Minibinder mutations against a group II intron maturase domain

The target is a bacterial group II intron maturase-specific domain-containing protein.

Target sequence: MARFKERVRKLTSRTRGISLVGMVHDLAEYLREWIGYFGRCETPEVLDKLEKWLRRRLRSMVWKQWKRGTTRYRELRKRGIAAQDAAKTAGSSDGPWHLANTPALKIALSNTYFASLGLPELTAHG

Starting binder sequence: QLSKQEREDLETIISYLEMFKESGDDDGYEFALAILQLFLRGDTPIYRFLLEILKDIIEADDDDDEEESQ

Computed backbone of the complex, before any changes:
Amino acid sequence: MARFKERVRKLTSRTRGISLVGMVHDLAEYLREWIGYFGRCETPEVLDKLEKWLRRRLRSMVWKQWKRGTTRYRELRKRGIAAQDAAKTAGSSDGPWHLANTPALKIALSNTYFASLGLPELTAHG
Amino acid sequence: QLSKQEREDLETIISYLEMFKESGDDDGYEFALAILQLFLRGDTPIYRFLLEILKDIIEADDDDDEEESQ
């Protein structure tokens, strides 16, 4: 309980002091422990909902870390977003939480992207 | 039928549902709704674990940004 709360605080409060890779690694380690205890998806719908909410929060955090429109544009382009969509998204005045749910961020910061950083899928059919 | 703890858990789940609806957090709303479904099924260890995750994430988000002077 307390350890999970402390790890979550690091994810949201200390993003300035640690890399995204480090945060994903720490979160992945914690989640793997709990996935093992809950077995093989006795609750697949709820784990899917948690995963969606968590990944949206992670995308929002990555967007906040990029900060500048030029960085945001470059990182979206690097991840395969077409120039028009990348410019529209990077130039948007919408907040990170709203933008985290846009197609551009979902594609650029996909489940595959987070898996490559070591974040486990919470469902077998994700 | 519901214990004191179960009544408190239900009230907490409902208040998160209201909070997510008011804030427009559709993904959070869906997660909280899935927790409610587990509560109604009686899957007590699972819904309590997930409710604690939800509480910790929300509390961490509320505490963020302003405490960096130390």

None of these binders has been made or assayed, so every structure and binding effect here is a prediction.

Round 1. When introduced into the starting binder, D25M/A34Y is predicted to impair binding severely. Binder D25, in a loop, hydrogen-bonds to target W53 and rests against target W97, while A34 in helix 2 sits on target V46. The mutant cannot be placed reliably on the target. The lost hydrogen bond, crowding by tyrosine, or both could be responsible. The starting design remains the parent sequence.

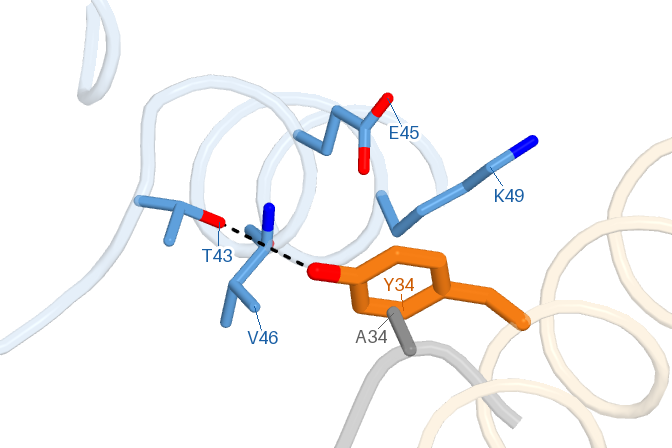
A34Y beside target T43, E45, V46 and K49, with the old side chain gray, the new one orange and target residues blue. These views use one predicted model apiece and draw its polar contacts as dashes; the text goes by what most predictions agree on, which may be fewer bonds.

Round 2. D61F is predicted to make the binder more potent than the parent sequence. In binder helix 3, D61 forms a salt bridge with target R57. Phenylalanine still lies against that arginine and also reaches target M23, L54, L58 and M61, a nonpolar patch that probably suits it better than a charged group. The binder shifts, and its D25 takes up a salt bridge with target R57. D61F is carried forward.

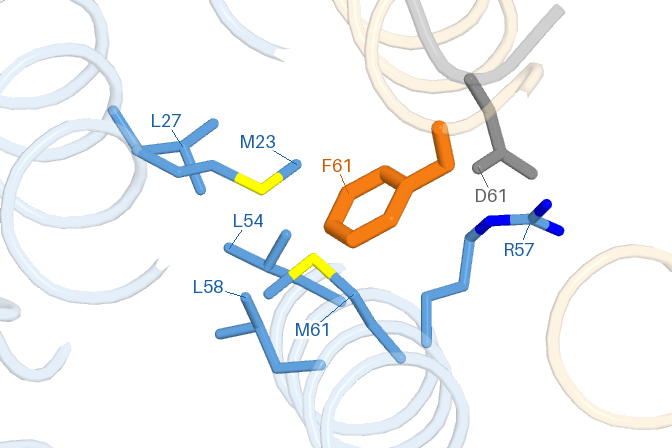
D61F among target M23, L54, R57, L58 and M61, with the old binder laid onto the new pose.

Round 3. Under A60M, predicted affinity hardly moves. Binder A60, in helix 3, only grazes target V8 and M23, whereas methionine settles against target V8 and L27. The added nonpolar contact brings no clear benefit, and the mutation is dropped.

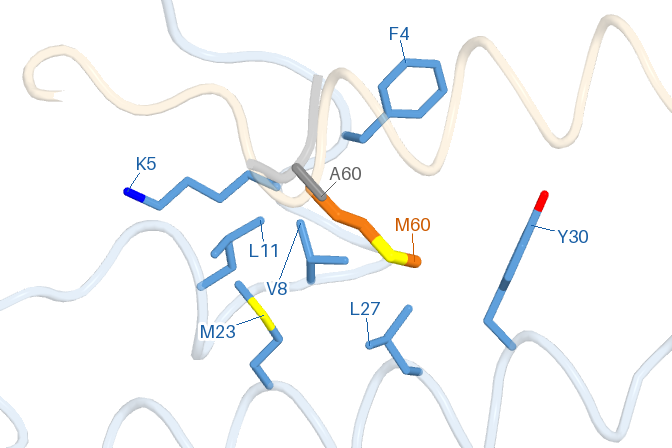
A60M near target V8, M23 and L27.

Round 4. Introducing D25V greatly impairs modelled binding. The binder's loop aspartate now pairs with target R57 as well as hydrogen-bonding to target W53 and touching W97. Valine can make neither polar interaction, which likely explains why no dependable bound arrangement emerges. D25 stays.

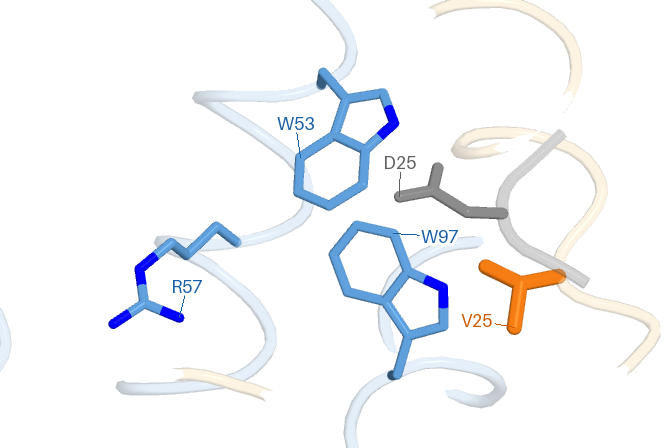
D25V with target W53, R57 and W97.

Round 5. L50F/D65L may make the binder more potent than the parent sequence, according to the prediction. Binder L50, in helix 3, contacts target V46; phenylalanine extends this to target F38, L47 and L50. Neither residue at binder position 65 holds a steady contact here, so fuller packing by the ring is the likelier cause, though it is not tested alone. Elsewhere, binder I46 trades target F38 for T43, binder L38 leaves target T43, and binder E30 loses its salt bridge to target K49. Both mutations are kept.

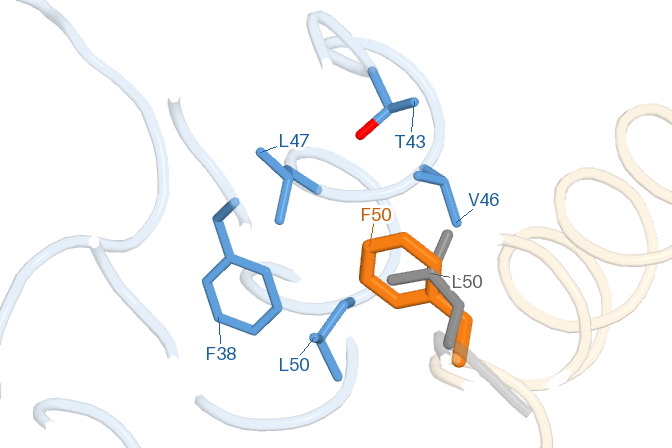
L50F among target F38, T43, V46, L47 and L50.

Round 6. Under D27V, computed affinity falls sharply. Binder D27, in helix 2, lies against target W53 and forms a salt bridge with target R56. Valine touches target K52, W53 and R56 but cannot pair with a charge, and the salt bridge to target R57 passes from binder D25 to D62. Nonpolar contact seems a poor substitute for an acid on this basic surface. The mutation is discarded.

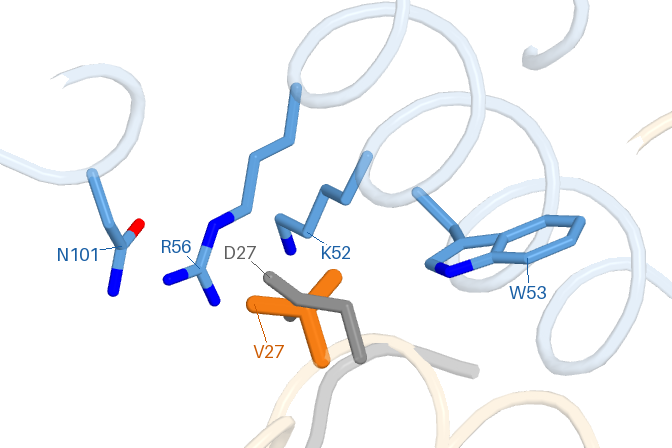
D27V beside target K52, W53 and R56.

Round 7. Placed in the parent sequence, F50D/D63L is predicted to impair binding heavily. Binder F50 nestles among target F38, V46, L47 and L50, while binder D63 has no lasting target contact. The mutant yields no trustworthy complex. The cost of burying a charge in a hydrophobic patch is the likely reason, although D63L may contribute. Neither is kept.

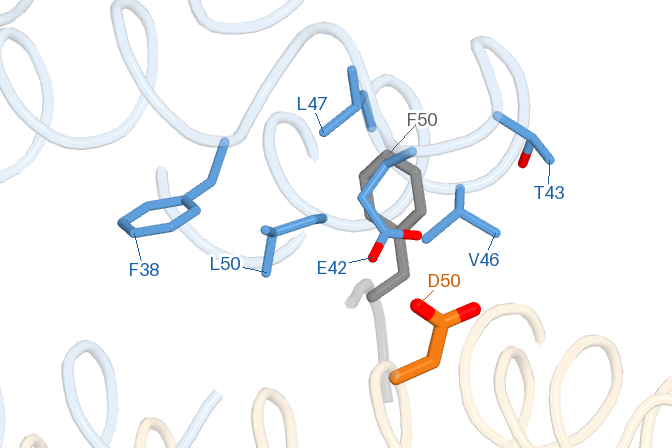
F50D with target F38, V46, L47 and L50.

Round 8. D25I/P45V/F50Y is expected to leave the binder far less potent than the parent sequence. Isoleucine removes the loop carboxylate that engages target W53 and R57, valine replaces a helix 3 proline that skims target Y37, and tyrosine adds a hydroxyl to the ring facing target F38 and L47. The binding mode becomes uncertain. Round 4 suggests that losing D25 could suffice, so the other mutations cannot be judged. All are dropped.

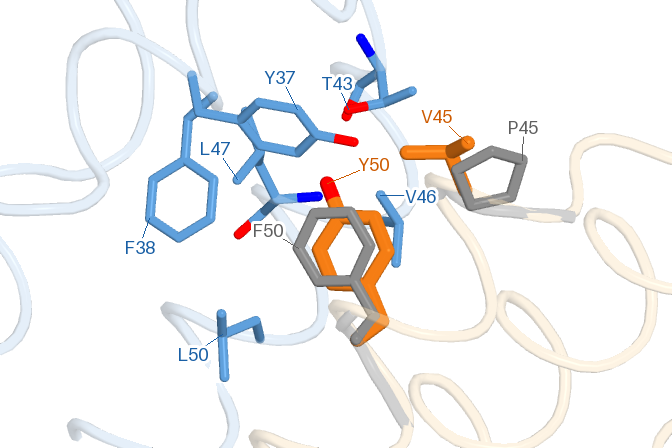
F50Y and P45V near target Y37, F38, V46 and L47, with the variant laid onto the earlier design's pose.

Round 9. Under D27F/F49I/I57Y, predicted affinity drops steeply. In the parent sequence, D27 pairs with target R56, while in helix 3 F49 lies against target W34, Y37 and F38, and I57 against target W53. No reliable placement is found for the mutant. Losing the acid fits round 6, but removing a ring at 49 or adding bulk at 57 may also hurt. The parent sequence stands.

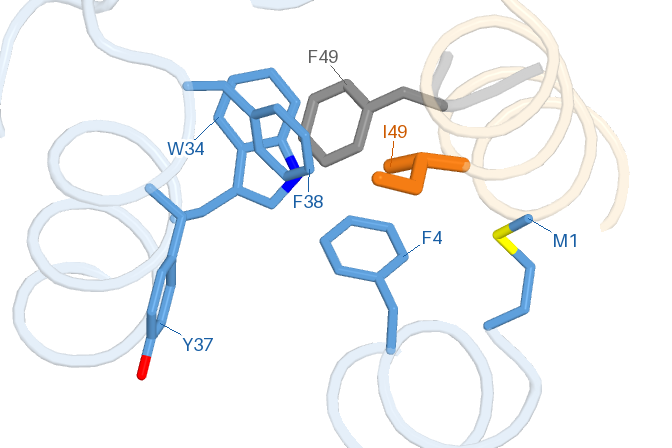
F49I beside target W34, Y37 and F38.

Round 10. When introduced together, D26E/Q37K/D62K improves predicted binding. In binder helix 2, E26 preserves the salt bridge that D26 makes with target R56, and K37 forms one with target E45, which Q37 only brushes. Binder position 62 has no stable contact before or after. The new charge pair is the most plausible source of the gain, though no variant isolates it. All three mutations enter the parent sequence.

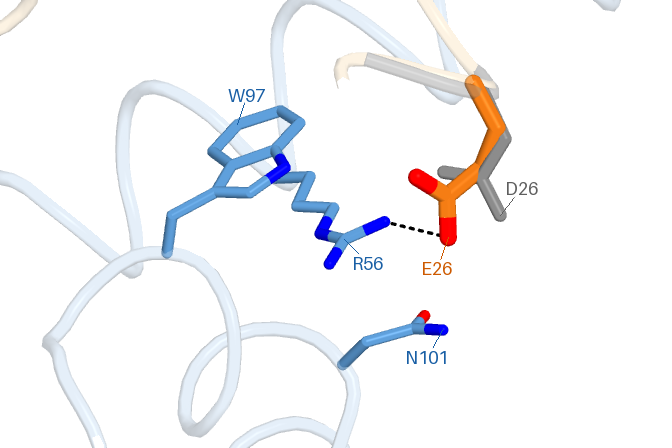
D26E with target R56, W97 and N101.

Round 11. F61M is predicted to leave the binder about as potent as the parent sequence. Binder F61 contacts target M23, L54, R57, L58 and M61, and methionine retains only target R57. The contacts do not explain why this costs so little. Perhaps the gain in round 2 owes more to replacing a charge with a nonpolar side chain than to the ring itself. F61 is retained.

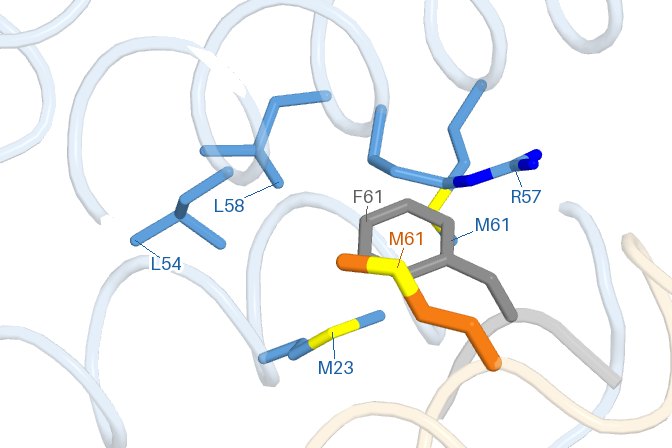
F61M among target M23, L54, R57, L58 and M61.

Round 12. Under D27E, modelled affinity stays roughly level. Glutamate keeps the salt bridge to target R56 and the contact with target W53, and also reaches target K52. Set beside D27V, this suggests that charge matters more than side-chain length at binder position 27. The mutation is not adopted.

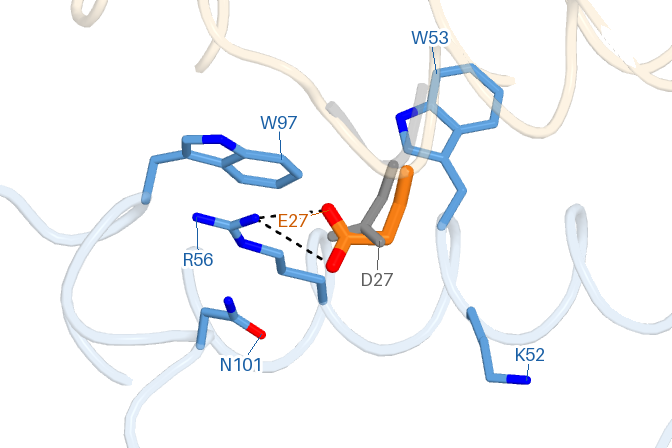
D27E beside target K52, W53 and R56.

Round 13. Introducing D64T has no appreciable effect on predicted binding. Binder D64, late in helix 3, leans on target K64 and forms a salt bridge with it. Threonine instead engages that lysine through a backbone hydrogen bond, and binder I53 picks up target W34. These changes may offset each other, or the salt bridge may matter little. D64 stays.

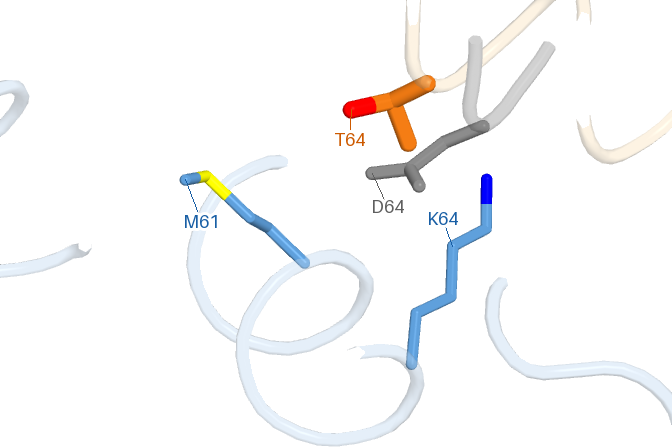
D64T near target M61 and K64.

Round 14. K37R is expected to give much the same potency as the parent sequence. Arginine maintains the salt bridge to target E45, so either basic side chain appears to serve. Binder E52 and I53 gain contacts with target M1 and F4, respectively, without a clear benefit. K37 is retained.

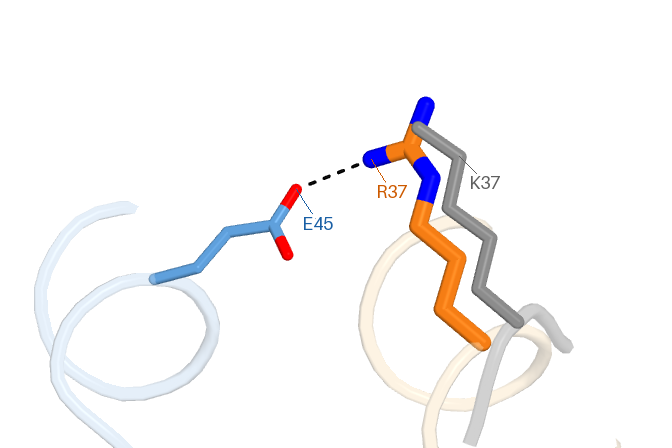
K37R with target E45.

Round 15. Under E26R/K37L, computed affinity moves far downward. The salt bridges from binder E26 to target R56 and from binder K37 to target E45 both disappear, and neither replacement finds a steady partner. Arginine may be repelled by target R56, and leucine offers target E45 no charge, but their shares of the loss cannot be separated. Both are discarded.

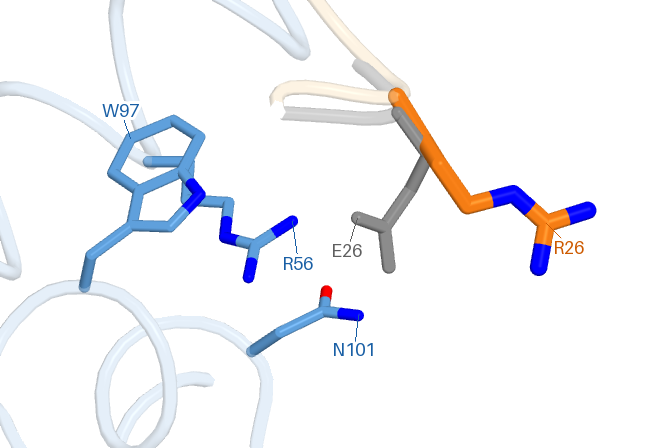
E26R near target R56, W97 and N101.

Round 16. Added to the parent sequence, E52Q/F61Y/E68N impairs predicted binding. All three sit in binder helix 3. Position 52 only grazes target K5 either way. Tyrosine keeps target R57 and M61 but loses M23, L54 and L58. Binder N68 gives up the glutamate's salt bridge to target R57 and its contact with target W97, merely brushing target K64. Binder L65 also leaves target R57, and binder E67 no longer pairs with target K64. Since F61M tolerates reduced packing, the lost charge pairs or the added hydroxyl seem likelier causes. None is kept.

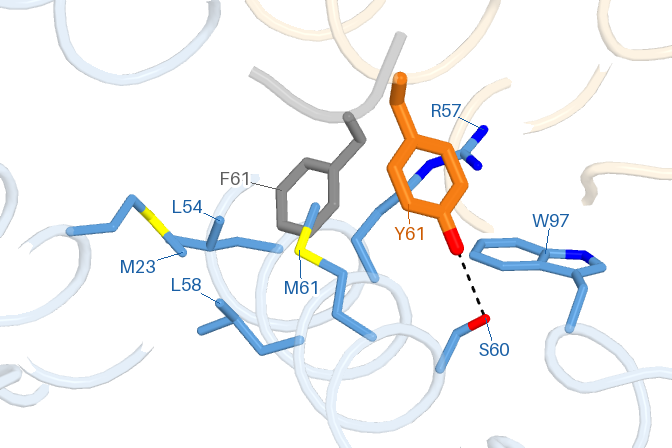
F61Y among target M23, L54, R57, L58 and M61.

Round 17. A60N/E67D may render the binder less potent than the parent sequence, by the prediction. Binder A60 lies just within reach of target T12 and M23, and asparagine adds a hydrogen bond to that threonine. Near the end of binder helix 3, D67 keeps the salt bridge that E67 makes with target K64. These contacts do not account for the decline, though stripping water from an amide can cost more than a hydrogen bond repays. Both mutations are dropped.

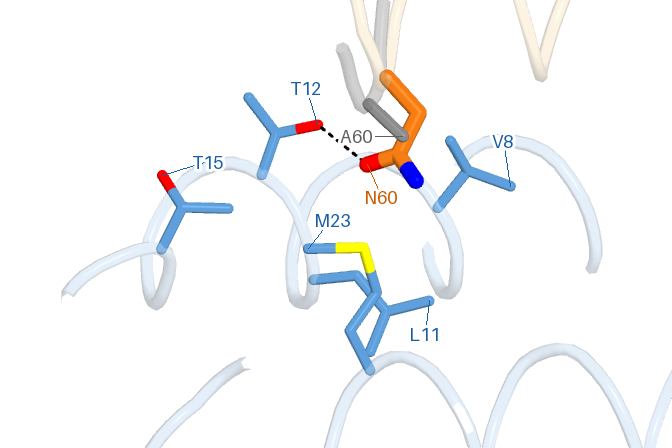
A60N beside target V8, T12 and M23.

Round 18. Under D27W/I46M, predicted affinity falls a long way. Tryptophan removes the acid paired with target R56 and brings a bulky ring next to target W53, while methionine replaces the helix 3 isoleucine resting on target T43. The mutant has no well-defined position on the target. Every variant lacking an acid at binder position 27 fares badly, which points to D27W without clearing I46M. Neither is adopted.

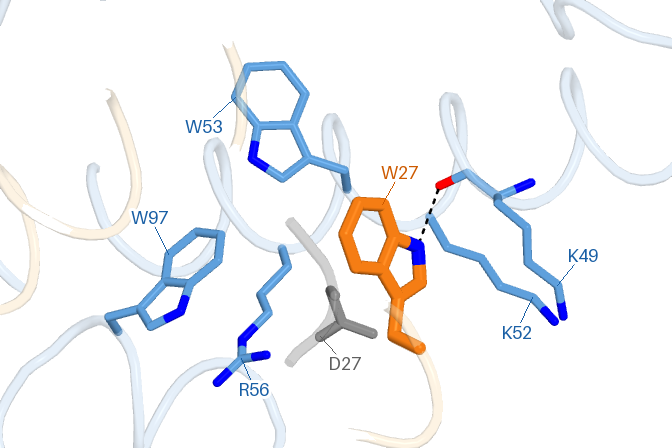
D27W with target K49, K52, W53, R56 and W97.

The best design is the one from round 10. It carries D26E/Q37K/L50F/D61F/D62K/D65L and is predicted to bind far better than the starting binder, with a confidently modelled interface.

Final binder sequence: QLSKQEREDLETIISYLEMFKESGDEDGYEFALAILKLFLRGDTPIYRFFLEILKDIIEAFKDDLEEESQ

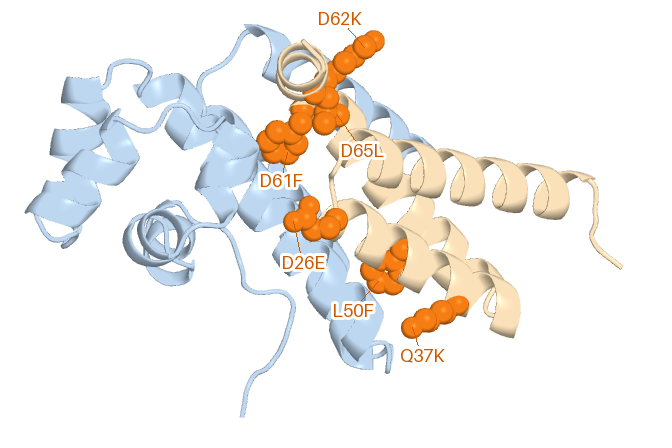
The whole final complex, with the target pale blue, the binder pale orange and side chains that differ from the start as orange spheres.

Against this target, the predictions favor a nonpolar binding face bordered by matched charges. At binder position 50 they favor phenylalanine, set against target F38, V46, L47 and L50. At binder position 61 they favor a nonpolar side chain, with phenylalanine and methionine about equal. Binder F20, F31, L54, I57 and I58 gather around target W53, and binder F49 covers target W34 and F38, although none of these is mutated on its own.

Among the polar positions, the clearest preferences are for aspartate at binder 25, facing target W53 and R57, and either acid at binder 27, facing target R56. Combined mutations also support an acid at binder 26 for target R56 and a base at binder 37 for target E45, where lysine and arginine perform alike. Binder E68 may help through target R57, whereas the salt bridge from binder D64 appears replaceable.

The predictions argue against hydrophobic replacements for the acids at binder 25 and 27, against breaking the charge pairs at 26 and 37 together, and probably against a charge at 50. Extra contact alone is a poor guide: methionine at binder 60 adds packing with no predicted gain, and valine at binder 27 touches more of the target while predicted binding falls sharply.